# Designing a minibinder against a MarR family regulator

How do you grip a surface where a few hydrophobic side chains sit among arginines, lysines and acidic groups? A binder has to cover the greasy parts without stranding charges away from water. That is the problem posed by this MarR family transcriptional regulator from Sediminispirochaeta.

Target sequence: MSTHYIGSEKERVALDTFIKLNRALQDLSDRTFAKAPLPASLSPVRFGILETLYHLGPLYQNELREKLLKSKGTVSISVEQLERAGLVSRSEGNEDRRFRKVAITEEGTGLISAYFPQYTAALTKEMESLTIEEQRLLGNLAKKLGKKEEQK

Starting 89-residue binder: GFRERADRFFDLFDFAERNPGNRRAAAYVIRQMRNFFRELDFDPDFEFDPDDPDFERFVDRFDQFERFLRNQYGLYFFDLDDDALRRLE

Computed backbone of the complex, before any changes:
């Protein structure tokens, strides 16, 4: 723990766990992109948007925000940047572009398809500090920690 | 609307870019931007309008600032964490 917080065991464990999770995720991401450099047209968040659209199909911006757990500004600006680069497009039918679904383009699909195997290989390698069983446990614990109430 | 909320950042971007050795200036602009986006997130009546010329102008300028951050400090604005921001300062 990087601070000298003196409190209950419950408080110290929660703070310690939170700090470790943040550092582990950031360090894992940094190591992965160091091994699998992003295309010049992308950033980690723009890659995340393309990956999401590639696997889930067209989504509204509010759905992207929910899936990525990112702010209005992050998603709106990043989608605009991707659209200007020709990597995503907005569906037709609504004159207000804010209420059109965002979809990956053929160019965007080509970019992500070419890069994704390299990313996956790098991520798999960087995760090897944990056994496959440890990775499954960590994934289940993260899901439990992050679970939201079902919305109707 | 958006122009009134975003106008101050153009001068801030210019200042940080003209002073690339001034790590504190870059960190200040980043913190101001993060606070701005947080405020917009808590405003239920605000949505970014991709057809607004002021938004388009902001995105063009911000894209330049992002390239500056990447080239000068190896940073991606929307992917910063608190440790990265502290290391910048």
């Amino acid at each position: 723990m990087s601070t000298h917080y003196i409190g209950s065991e419950k408080e110290r464990v929660a703070l310690d766990t939170f700090i470790k999770l943040n550092r582990a995720l950031q360090d894992l991401s940094d190591r992965t992109f160091a091994k699998a450099p992003l295309p010049a047209s992308l950033s980690p968040v723009r890659f995340g948007i393309l990956e999401t659209l590639y696997h889930l199909g067209p989504l509204y911006q509010n759905e992207l925000r929910e899936k990525l757990l990112k702010s209005k500004g992050t998603v709106s600006i990043s989608v605009e940047q991707l659209e200007r680069a020709g990597l995503v497009s907005r569906s037709e039918g609504n004159e207000d572009r804010r209420f059109r679904k965002v979809a990956i383009t053929e160019e965007g699909t080509g970019l992500i398809s070419a890069y994704f195997p390299q990313y996956t290989a790098a991520l798999t390698k960087e995760m090897e500090s944990l056994t496959i069983e440890e990775q499954r446990l960590l994934g289940n614990l993260a899901k439990k920690l992050g679970k939201k109430e079902e919305q109707k | 609307g958006f122009r009134e909320r975003a106008d101050r950042f153009f001068d801030l971007f210019d200042f940080a870019e003209r002073n690339p050795g001034n790590r504190r200036a870059a960190a200040y602009v980043i913190r101001q931007m993060r606070n701005f986006f947080r405020e917009l997130d808590f405003d239920p009546d605000f949505e970014f309008d991709p057809d607004d010329p002021d938004f388009e102008r902001f995105v063009d300028r911000f894209d330049q600032f992002e390239r500056f951050l990447r080239n000068q400090y190896g940073l991606y604005f929307f992917d910063l964490d608190d440790d990265a921001l502290r290391r910048l300062e």

All structures and outcomes here are computed rather than measured, so real binding may differ. Each variant mutates the current lead, meaning the best binder so far, and is compared with it.

## The binder's loops and their aromatic residues

The combination F46D, E47D, D79W and D81Q is predicted to be unfavorable for binding. Binder position 47 loses its salt bridge to target Arg65, and position 81 leaves target Gln26. The new Trp79 still touches target Pro44, but lacks the aspartate's hydrogen bond to the target's Val45 backbone. Any of these losses could contribute.

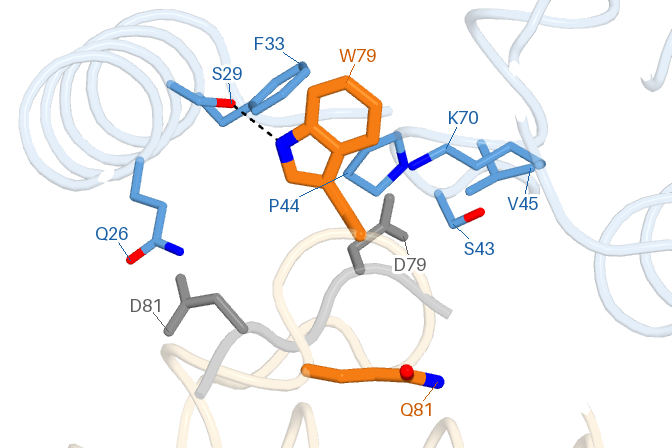
D79W and D81Q near target Gln26, Pro44 and Val45, with old side chains gray, new ones orange and target residues blue. Only one of the repeated predictions is pictured each time, with dashes for its possible hydrogen bonds; some don't hold up in repeat predictions, and the text doesn't count them.

With F46S, F55M, D60A and F78Y in place, the modeled binder falls far short of the current lead. Binder Phe78 lies against target Val45, Gly73, Thr74 and Ile77, whereas tyrosine keeps only Val45, perhaps because its hydroxyl is hard to accommodate. D60A also removes a salt bridge to target Arg84.

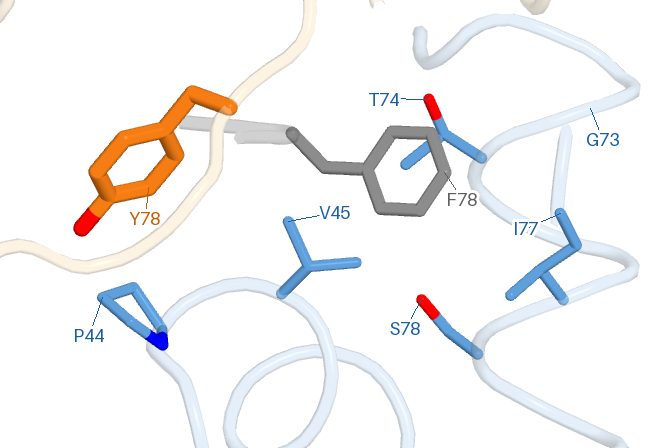
F78Y beside target Val45, Gly73, Thr74 and Ile77.

Due to D43G, F48R, E66R and F78L, the predicted interaction is severely undermined. No reliable bound arrangement emerges, so there are no new contacts to interpret. Removing both phenylalanines around target Gly73 is a plausible cause.

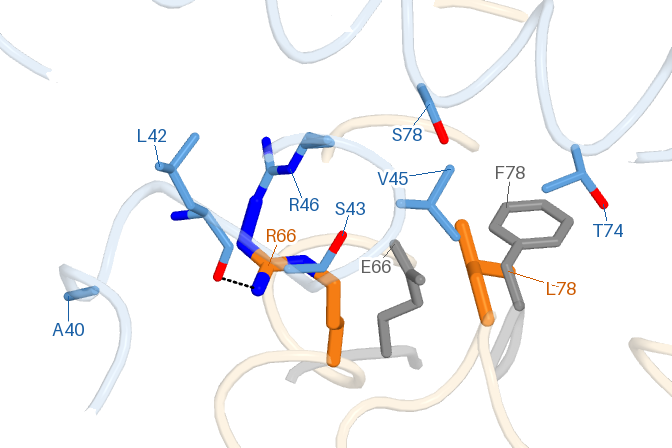
F78L and E66R with target Val45, Arg46 and Thr74.

The modeled complex suggests that E47D with F48W tightens binding. The binder's larger Trp48 ring keeps the contacts with target Lys72, Gly73 and Ser76 and extends to Ile77. Binder position 47 switches its salt bridge from target Arg65 to Arg98. Asp47 found no steady partner in the first variant, so its role probably depends on its neighbors. Both mutations carry forward.

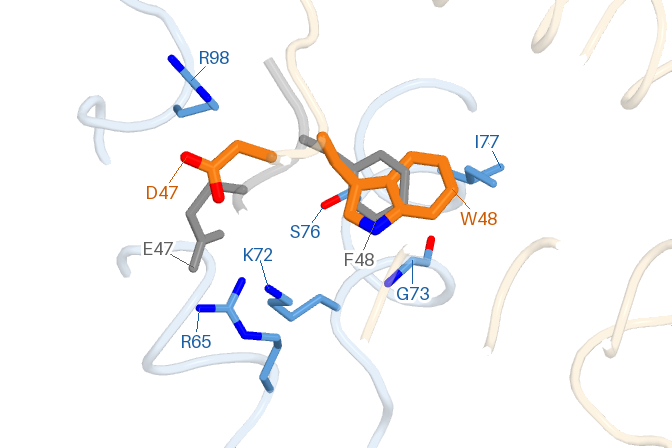
F48W and E47D with target Arg65, Lys72, Ile77 and Arg98.

For D41E, F55N, R70T and F78Q, the prediction is greatly impaired binding, and the binder cannot be placed with confidence. In the current lead, Phe55 and Phe78 both cover target Ile77. Turning both into amides may remove too much hydrophobic surface, although the other mutations also replace hydrogen-bonding residues.

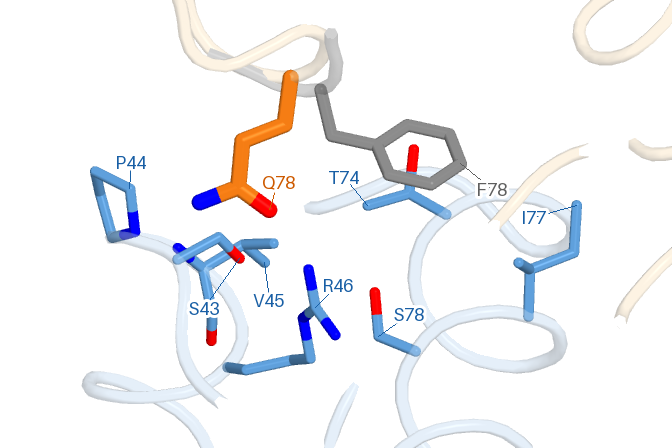
F78Q, overlaid on the current lead's pose, near target Val45, Thr74 and Ile77.

Following V59L and F78Y, predicted affinity drops sharply. Binder Leu59 contacts target Glu80, Gln81 and Arg84, and binder Tyr78 contacts target Val45 and Thr74, but both lose target Ile77. Tyrosine at 78 has now missed that isoleucine twice, a hint that even a conservative swap can disturb packing.

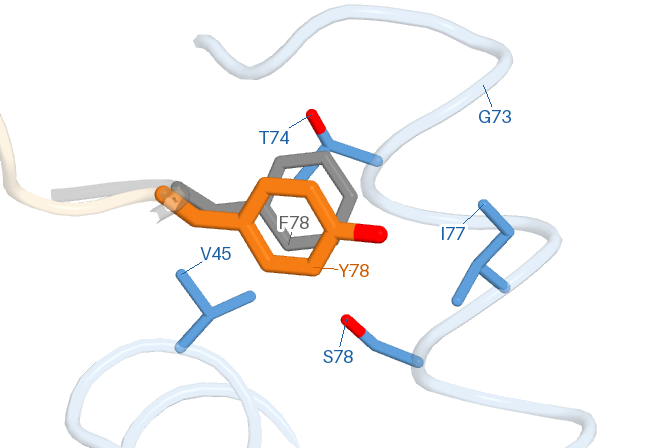
F78Y alongside target Val45, Thr74 and Ile77.

## Helix 3 and its flanking loops

Together, E56R, D60E, E66D and A84D are predicted to be favorable for binding. E56R gives up a salt bridge to target Arg97 but removes a negative charge beside target Glu80, likely easing repulsion. The binder's longer Glu60 keeps the salt bridge to target Arg84 and adds packing against it. Binder Asp66 preserves the links to target Arg46 and Gln81, while binder Asp84 makes no lasting contact. All four join the current lead.

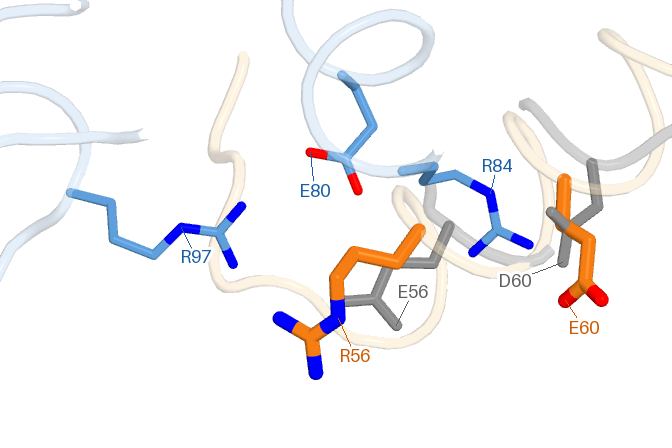
E56R and D60E with target Glu80, Arg84 and Arg97.

With P50E, F55M, E60D and D81H in place, the binder is expected to roughly match the current lead, which is retained. Binder Glu50 adds salt bridges to target Arg90 and Arg100, while Met55 loses the phenylalanine's packing on target Ser76, Ile77 and Glu80. The gains and losses may cancel. Binder Asp60 still pairs with target Arg84.

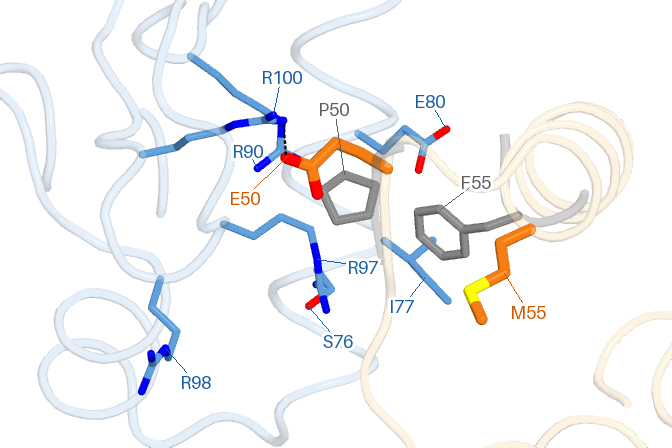
P50E and F55M with target Ile77, Glu80, Arg90 and Arg100.

D51Q and F62H undermine the computed interaction. Binder Gln51 gains hydrogen bonds to the target backbone at Glu95 and Arg97. However, His62 trades the phenylalanine's packing on target Ile77 and Gln81 for a hydrogen bond to Gln81, and binder Asp63 and Asp66 lose their own bonds to that glutamine. The new polar contacts seem insufficient compensation.

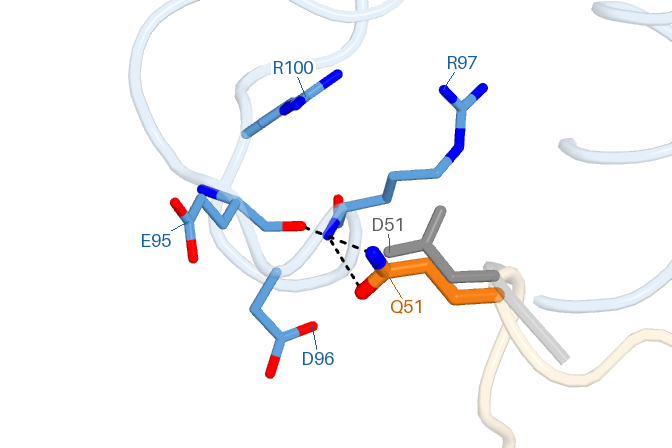
D51Q near target Glu95, Asp96 and Arg97.

Modeling suggests that F78Q with D81S loosens binding. Binder Gln78 hydrogen-bonds to target Ser78 and the Thr74 backbone, but no longer covers Ile77. Binder position 81 only grazes target Gln26 before and after, so the missing ring is the likelier cause.

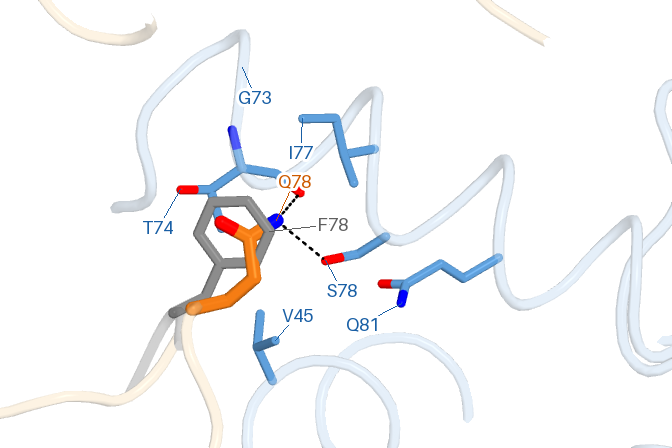
F78Q beside target Thr74, Ile77 and Ser78.

For R56K and E60Y, the prediction is essentially unaltered binding, and the current lead stays. Binder Lys56 forms a salt bridge with target Glu80, while Tyr60 rests against target Arg84 without the former charge pairing. One salt bridge may simply stand in for another.

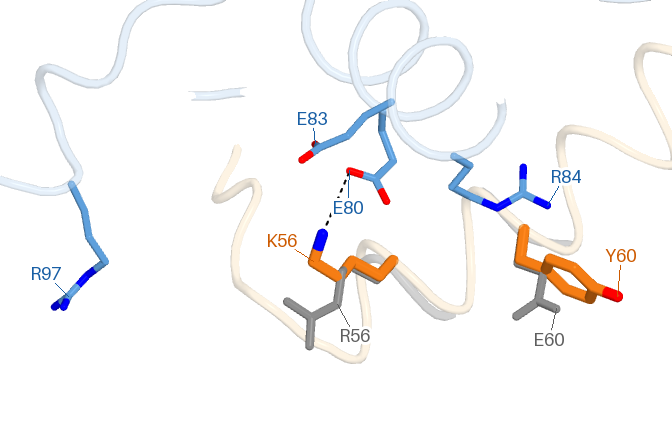
R56K and E60Y with target Glu80 and Arg84.

## Around target Ala40 and Val45

Predicted affinity decreases following W48V, R56N, R70L and D79W. The small valine gives up the tryptophan's broad contact with target Lys72, Gly73, Ser76 and Ile77. Binder positions 70 and 79 also lose their hydrogen bonds to the target backbone at Ala40 and Val45. A new bond from binder Trp79 to target Asp30 apparently does not cover the cost.

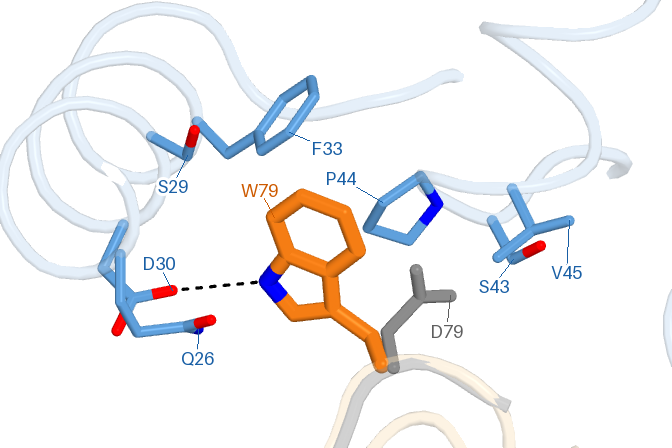
D79W among target Ser29, Asp30, Pro44 and Val45.

The set D51Q, F62Y, R70W and D79Y is computed to be unfavorable for binding. Binder Tyr62 preserves the packing on target Ile77 and Gln81, Gln51 again bonds to the target backbone, and Tyr79 bonds to target Ser29 and Asp30. Yet the links to target Ala40 and Val45 disappear again, suggesting that they are worth more than their replacements.

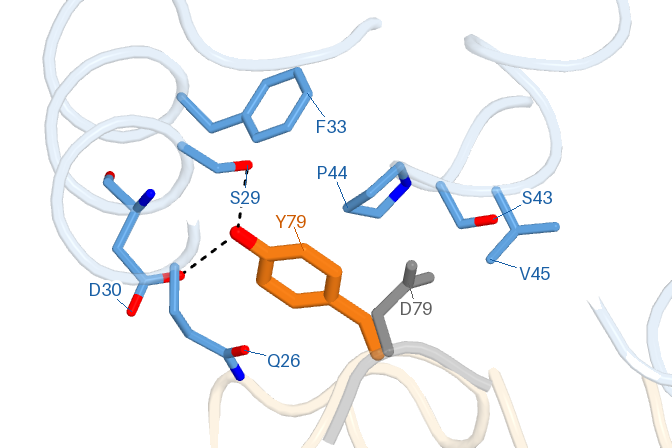
D79Y near target Ser29, Asp30, Pro44 and Val45.

With F55E and R70W in place, the modeled binder underperforms the current lead. Neither new side chain holds a steady contact. Tryptophan again fails to replace the arginine at target Ala40, and glutamate is probably a poor fit where a ring lay against target Ile77 and the acidic Glu80.

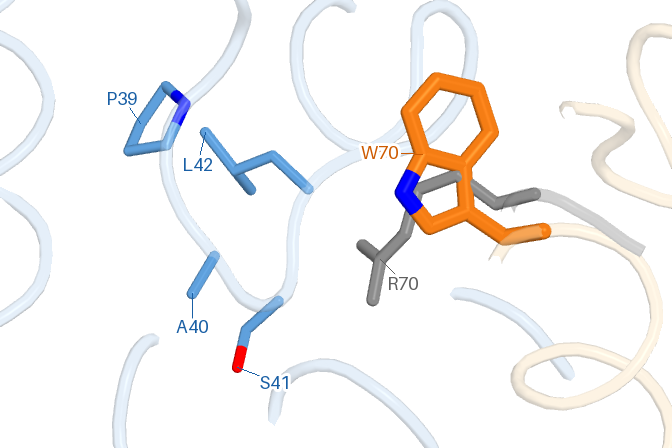
R70W by target Pro39, Ala40 and Ser41.

## The face of target Ile77 and Glu80

Due to D51M and V59R, the predicted interaction is greatly weakened. Binder Met51 rests against target Arg97. Binder Arg59 gains a salt bridge to target Glu80, but brings positive charge close to target Arg84, and binder Phe55 loses contact with target Ser76 and Glu80. A long, charged side chain may crowd a spot that suits compact valine.

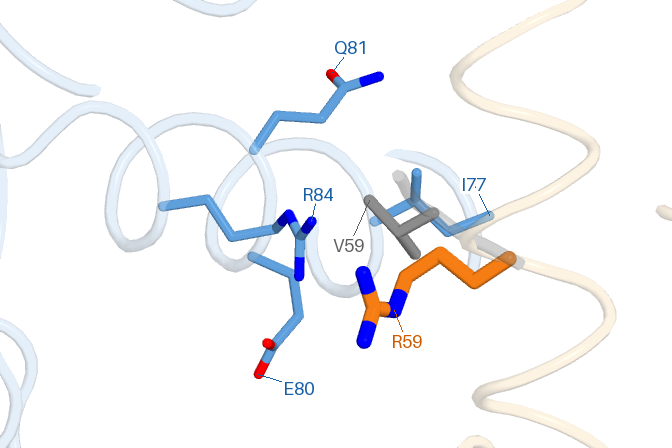
V59R with target Ile77, Glu80, Gln81 and Arg84.

## The whole interface

The best design overall carries E47D, F48W, E56R, D60E, E66D and A84D, and is predicted to bind far better than the start.

Final sequence: GFRERADRFFDLFDFAERNPGNRRAAAYVIRQMRNFFRELDFDPDFDWDPDDPDFRRFVERFDQFDRFLRNQYGLYFFDLDDDDLRRLE

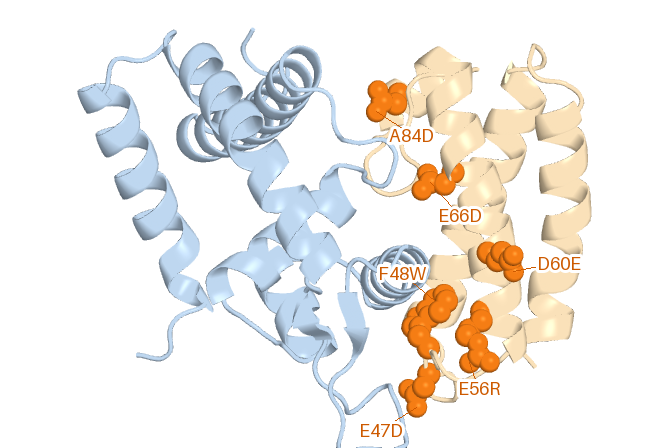
The final complex, with the target pale blue, the binder pale orange and side chains that differ from the start as orange spheres.

The predictions favor a hydrophobic cluster around target Ile77, built from binder Phe37, Trp48, Phe55, Val59, Phe62 and Phe78. Around it, they favor acidic binder residues: 47 facing target Arg98, 60 facing target Arg84, and 63 and 66 facing target Arg46 and Gln81. Binder position 56, near target Glu80, appears to prefer arginine or lysine to glutamate. Binder Arg70 and Asp79 supply hydrogen bonds to the target backbone.

Because mutations always come in groups here, these preferences are inferences. Still, every variant that replaces binder Phe78, Val59, Phe62, Arg70 or Asp79 is predicted to bind less well. The predictions argue against shrinking binder Trp48, enlarging Val59, adding even a hydroxyl to Phe78, or trading contact with target Ile77 for extra hydrogen bonds.